Reading a minibinder interface one mutant at a time

A proline, its side chain closed into a nonpolar ring, sits in a loop at an otherwise acid-rich site on the target, a glycolipid-binding domain-containing protein from Actinomycetes. The starting design is a helical minibinder of 78 residues that faces this site with its second and third helices. Every structure and outcome here is a computational prediction, and none comes from an assay.

Target sequence: MRIRWRGAETGSTETLELSVAAGGVDATSVVESPGRVIRYAARLTERWEFVDLTVEDDLDGTLRLARSSAGDWRVNDVPRPDLSAAIDIDLSFSPFTNTLPIRRLALEPGESRDIVTAYVTDALEVLPDPQRYTHLSSERYLYESRDSDFRREILVDASGLVLDYPGLFVRVAK

Starting binder: NRVGPDEEIEERFFAVLERAEKFKDVPNKRARNAIAGQARVVRRAYRKLRDEPSEEAFDLLSELIEIFADILERQERR

Predicted structure:
């Protein structure tokens, strides 16, 4: 399954190849912008729970990020106990990872949940990031940062994949 | 032949980086990330033009400066 997004800020284009099967979810993607190419591969469980990620960036090098079944995080094979509250990753360069909490939390309309993600910056740094998700209506979710005033209503398709992240990403035709 | 940085593009380069300093500490992590990320890309393109001059490197740097200016303009309107 192929999905494409355009990033409004840098003029990036993402092409994601998504494989959803009984054994899990595999995402491989290329994010191209002027002067930069980022490639990533993410593996998730069949319930869309994060397992591991590799990122290859022609600007900032390589990142390997993993969470064990016991909930232990490693970044480039170094243990990161500061990430212990996180279950999902959040990639600064892609809206793909917004689907992870949307599917995992399975919020009822009107329900909210505070979470922590393992946030991956454009410099491939990994930081715990407090966030809040609210299910507004069938395909609309409110994302809120818990450490700033940033908030956006995200539109998703029936699978929880982003259609519109206002000001940041838009899904485009194949 | 090769096109290196001229006075005009250097002025544009330093101006956009100086302008970006005003936003390095904004509370919104996504805005900080976008500004810091684009600054790194612009600096790399400038070094490439300086060290390996070409029309392609010049055009890329010019495009990246305009993208950065657009990012900063959107932040200024907030």

Substitutions are always in the binder. Each mutant is made from the current lead, initially the starting design, and compared with it.

1. Is N33S predicted to be beneficial, detrimental or neutral? Beneficial. In helix 2, the binder's Asn33 hydrogen-bonds to target Ser92 and Asp122 and rests against Thr121. Serine keeps only the hydrogen bond to the Asp122 backbone, while binder Arg44 settles closer to target Asp58. A smaller polar side chain may let the helix seat more comfortably. This mutant becomes the current lead.

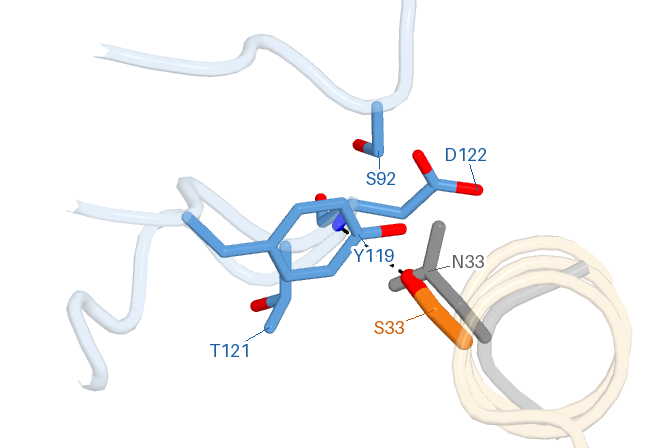
N33S beside target Ser92, Thr121 and Asp122, with the old side chain gray, the new one orange and target residues blue. These views use one predicted model apiece and draw its polar contacts as dashes; the discussion ignores those that don't recur across predictions.

2. What does R74K do to the binder's predicted affinity? Nothing meaningful. Arg74, in helix 3, donates a hydrogen bond to the backbone of target Glu9, whereas lysine only grazes target Ala8. That bond appears dispensable, at least when the positive charge stays. The current lead is unchanged.

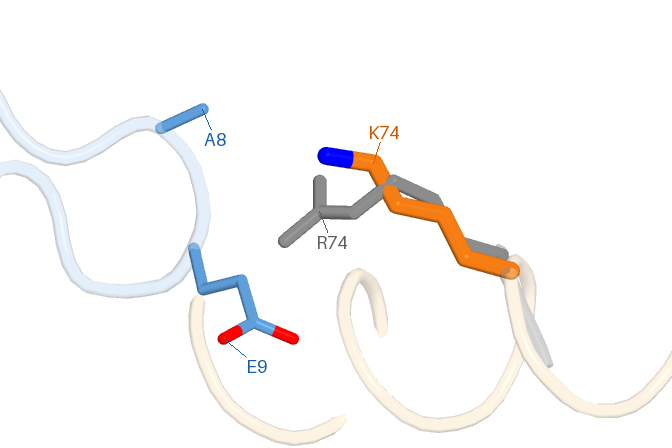
R74K beside target Ala8 and Glu9.

3. True or false: V41K/L64M would cost the binder some predicted binding. True, and the loss is large. Binder Val41 in helix 2 lies against target Gly35 and Arg36, and Leu64 in helix 3 against target Pro34. The mutant cannot be placed reliably, so its contacts are unknown. A lysine near Arg36 could bring crowding and charge repulsion, but the methionine may share the blame.

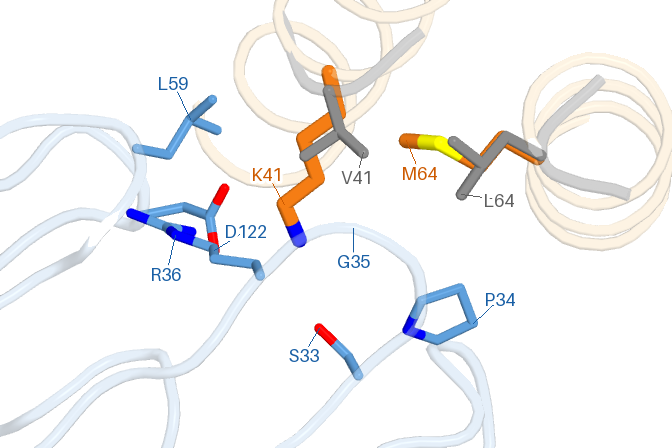
V41K/L64M near target Pro34, Gly35 and Arg36.

4. Which label fits the prediction for N28L/R30I: beneficial, detrimental or neutral? Strongly detrimental. The binder's loop residue 28 moves from target Phe150 to Leu127. In helix 2, Arg30 gives up a salt bridge to target Asp90 and contact with Leu168, and isoleucine meets Phe150 instead. Binder Lys29 also loses its salt bridge to target Asp147. The new nonpolar contacts apparently cannot replace the charge pairs.

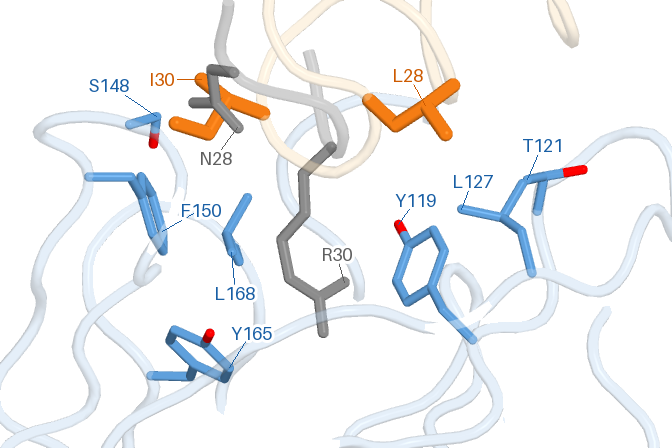
N28L/R30I near target Leu127, Phe150 and Leu168.

5. How does K29S/S33E/Q38D affect modelled affinity? It lowers it sharply. All three positions are in helix 2: Lys29 pairs with target Asp129 and Asp147 and leans on Tyr119, Ser33 bonds to the Asp122 backbone, and Gln38 brushes Thr10. No dependable binding arrangement emerges for the mutant. Removing a positive charge and adding two negative ones plausibly clashes with this acidic surface.

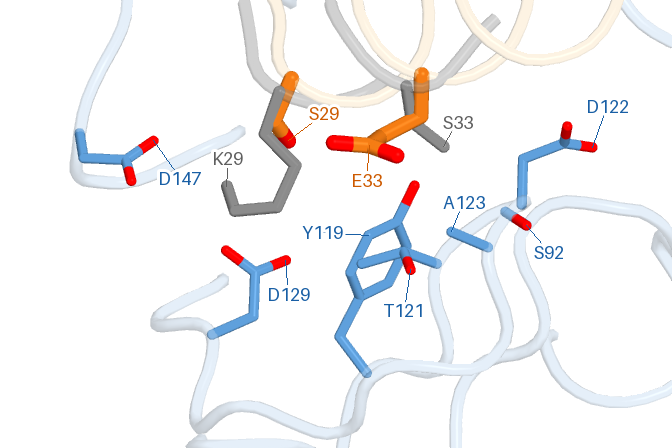
K29S and S33E near target Tyr119, Asp122, Asp129 and Asp147.

6. True or false: E63P would weaken computed binding. True. Binder Glu63, in helix 3, touches target Pro34. The new proline makes no lasting contact, and binder Leu60 loses its hold on Pro34 too. Proline lacks the backbone NH that a helix needs, so local distortion is a likely cause.

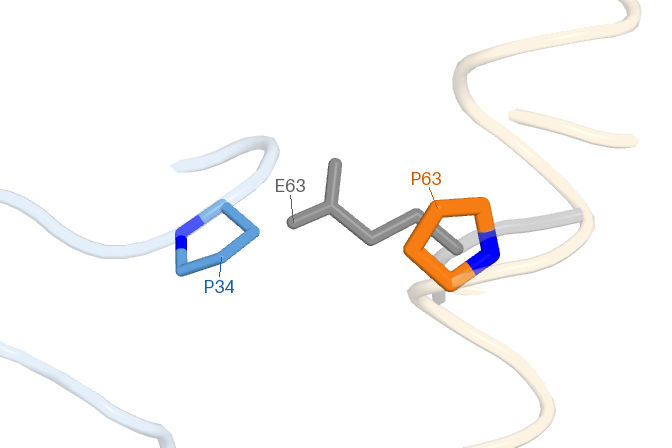
E63P beside target Pro34.

7. Is A15D/A34L beneficial, detrimental or neutral for predicted binding? Beneficial. Position 15, in helix 1, stays clear of the target. In helix 2, Ala34 scarcely reaches target Glu9 and Asp122, but leucine lies against Glu9, and binder Gln38 gains contact with target Thr10. Better filling of this space is the likelier explanation, although neither substitution is tested alone. Both pass into the current lead.

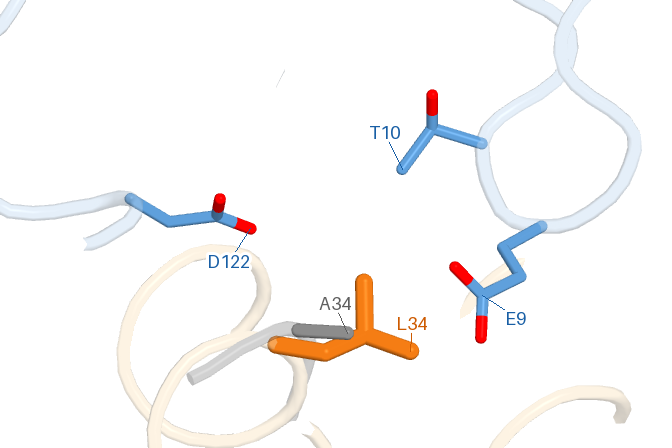
A34L near target Glu9, Thr10 and Asp122.

8. What does E63Q do to the expected affinity? It holds steady. Glutamine in helix 3 rests against target Pro34 just as glutamate does. The two are nearly the same shape, so the negative charge seems unimportant here. The substitution is not kept.

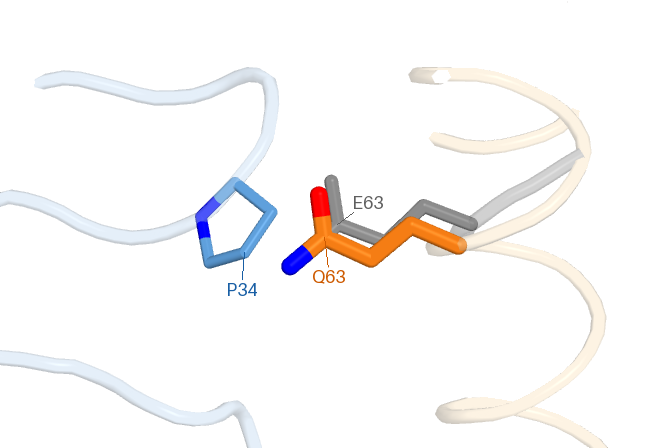
E63Q beside target Pro34.

9. True or false: R2P/A36G/V42T would cost the binder some predicted binding. False; it gains. Position 2 lies in the binder's opening loop and positions 36 and 42 in helix 2, and none holds a contact with the target before or after. Elsewhere, binder Ile67 gains contact with target Thr10, Gln38 loses it, and Arg44 lies less snugly against target Asp58. These shifts do not clearly explain the gain. All three substitutions join the current lead.

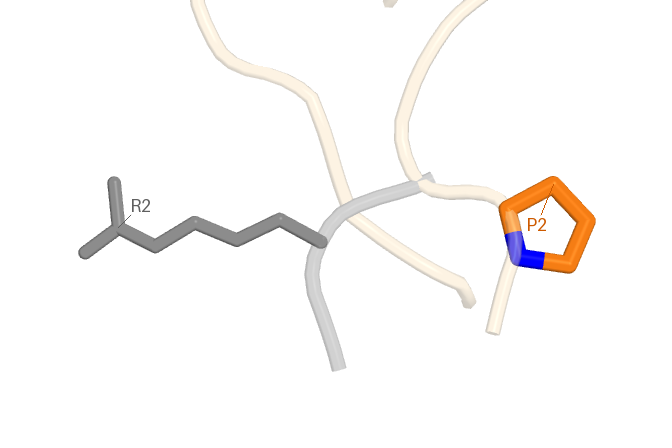
R2P, with the old binder laid onto the new pose and no target residue close enough to draw.

10. Does G4A/S33N come out beneficial, detrimental or neutral in the prediction? Detrimental. Position 4, in the opening loop, remains away from the target. The restored asparagine in helix 2 presses against target Thr121 and Asp122 but lacks serine's hydrogen bond to the Asp122 backbone. This agrees with the first mutant in favoring serine, though G4A may contribute.

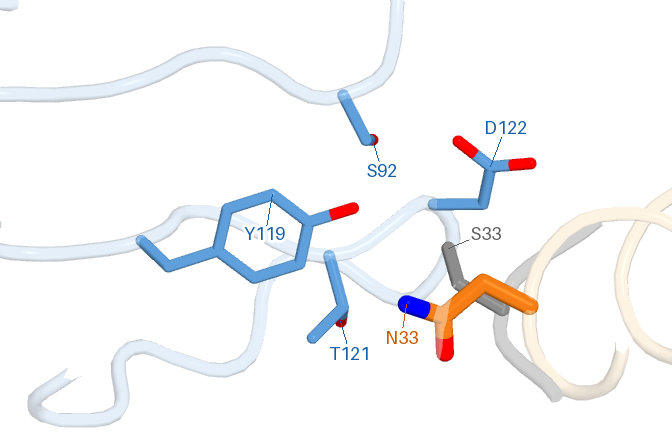
S33N near target Ser92, Thr121 and Asp122.

11. What happens to modelled affinity with R44V/L60A? It falls. Binder Arg44, in helix 2, forms a salt bridge with target Asp58 and hydrogen-bonds to the backbones of Gly35 and Asp58. Valine keeps only the nonpolar contact with target Leu59. In helix 3, alanine loses Leu60's contacts with target Pro34 and Gly35. Binder Arg40 and Val41 gain contact with target Asp60 and Leu59 respectively, apparently too little to compensate.

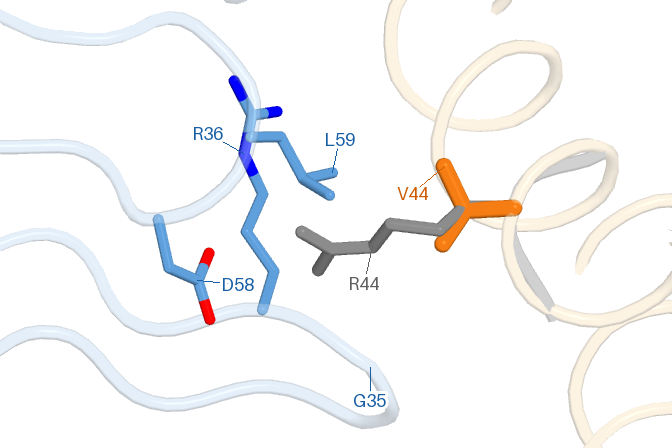
R44V near target Gly35, Asp58 and Leu59.

12. True or false: R44I/R74S would reduce computed binding. True. Isoleucine in helix 2 also touches target Leu59 but cannot supply arginine's hydrogen bonds or salt bridge. Serine in helix 3 gives up only a faint contact with target Glu9, which makes position 44 the likelier cause. New contacts from binder Pro27 to target Ser148 and from Val41 to Leu59 do not rescue the mutant.

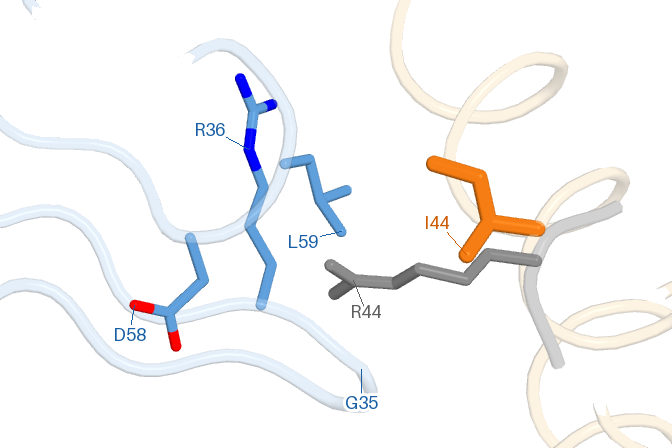
R44I near target Gly35, Asp58 and Leu59.

13. Is the predicted effect of L34Y/I71A/R74W beneficial, detrimental or neutral? Detrimental, by a wide margin. Binder Leu34 in helix 2 and Ile71 in helix 3 both lie against target Glu9. Tyrosine shifts to Thr10, alanine falls short of the target, and Trp74 skims target Arg152 instead of Glu9. Binder Arg30 gains a hydrogen bond to target Tyr143, but Ile67 loses Thr10 and Arg78 loses its salt bridge to Asp149. Together the substitutions seem to unseat the end of helix 3.

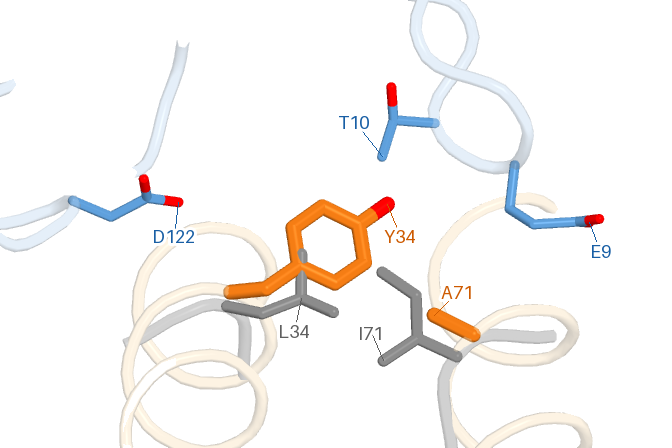
L34Y and I71A near target Glu9, Thr10 and Asp122.

14. What does P27Y/E63K do to predicted affinity? Nothing meaningful. The binder's loop residue Pro27 just reaches target Asp147, and tyrosine makes no persistent contact. Lys63 in helix 3 still meets target Pro34, while binder Lys29 gains a hydrogen bond to the target Pro128 backbone. Position 63 appears to accept either charge. Neither substitution is kept.

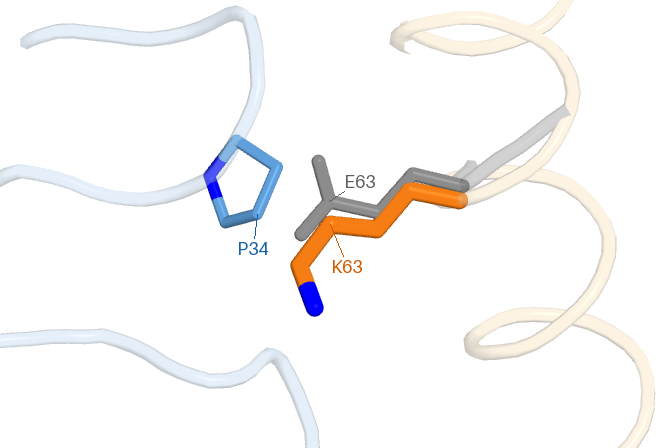
E63K beside target Pro34.

15. True or false: Q38M/L64A/R74D would cost some modelled binding. True, and heavily. Methionine in helix 2 brushes target Thr10 as glutamine does. In helix 3, alanine loses Leu64's contact with target Pro34, and aspartate loses Arg74's light touch on Glu9. Binder Val41 gains contact with target Arg36, but Arg78 parts from Asp149. A gap beside Pro34 and an added acid near acidic target residues could both contribute.

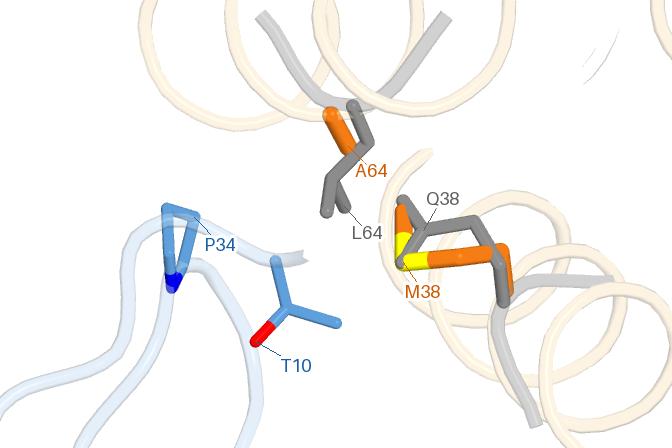
Q38M and L64A near target Thr10 and Pro34.

16. Which describes K29R/L64I/I71V in the prediction: beneficial, detrimental or neutral? Detrimental. Arg29 in helix 2 keeps lysine's contacts with target Tyr119, Leu127, Asp129 and Asp147, and adds a hydrogen bond to the Pro128 backbone. In helix 3, Ile64 still meets target Pro34, but the shorter Val71 hardly reaches Glu9. Binder Leu60 loses target Gly35, while Val41 and Arg44 draw closer to Arg36 and Asp58. A looser helix 3 may be responsible, but no substitution is isolated.

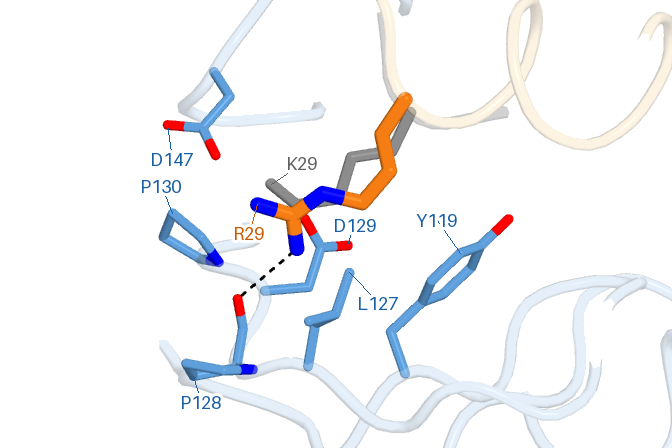
K29R near target Tyr119, Pro128, Asp129 and Asp147.

17. How does R30W/S33R/I71N change the expected affinity? It lowers it greatly. In helix 2, tryptophan keeps contact with target Phe150 and adds Tyr119, but loses the salt bridge that Arg30 makes to Glu9 in the current lead. Arg33 trades the Asp122 backbone bond for contact with target Tyr119 and Thr121, and binder Lys29 loses Tyr119. In helix 3, Asn71 hydrogen-bonds to the target Glu9 backbone in place of isoleucine's nonpolar contact. The two bulky newcomers may crowd Lys29 aside.

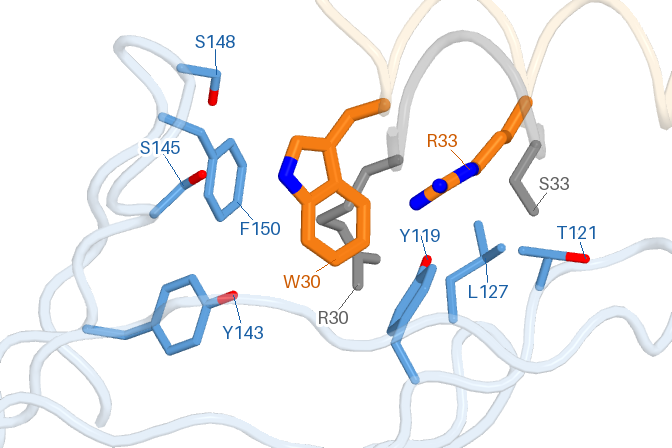
R30W and S33R near target Tyr119, Thr121 and Phe150.

18. True or false: E63Q/A69G/R74K would cost the binder some predicted binding. False; it is retained. All three lie in helix 3. Gln63 keeps the contact with target Pro34, position 69 stays off the target, and Lys74 drops only a marginal contact with target Glu9. This matches the neutral results for E63Q and R74K alone, and the current lead stands.

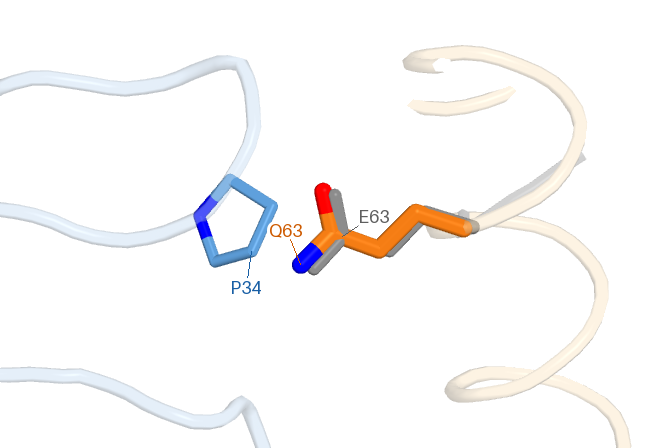
E63Q beside target Pro34.

The best design overall is mutant 9, which carries R2P/A15D/N33S/A34L/A36G/V42T. It is predicted to bind far better than the starting design, and its interface is modelled with confidence.

Final binder: NPVGPDEEIEERFFDVLERAEKFKDVPNKRARSLIGGQARVTRRAYRKLRDEPSEEAFDLLSELIEIFADILERQERR

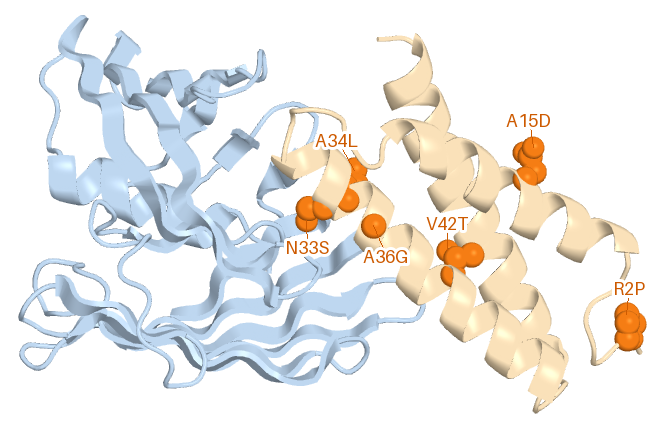
The final complex, with the target pale blue, the binder pale orange and side chains that differ from the start as orange spheres.

What does this target want from a binder? The predictions favor positive side chains facing its acids: binder Lys29 at target Asp129 and Asp147, Arg30 near Glu9 and Phe150, and Arg44 at Asp58, where it also bonds to the backbone. Binder Arg40 and Arg78 pair with target Asp60 and Asp149, though neither is ever substituted. At binder position 33, they favor a small serine that bonds to the target Asp122 backbone.

They also favor aliphatic side chains of sufficient size: binder Val41, Leu60, Leu64 and Ile67 around target Pro34 and Gly35, and Leu34 and Ile71 against target Glu9. Most of this evidence comes from combined substitutions, so individual contributions remain uncertain. Binder position 63 accepts glutamate, glutamine or lysine, and position 74 accepts arginine or lysine.

The predictions disfavor proline at binder position 63, along with mutants that put bulky or acidic residues at 33, remove the positive charge at 29, 30 or 44, bring lysine to 41, or shrink the nonpolar side chains of helix 3.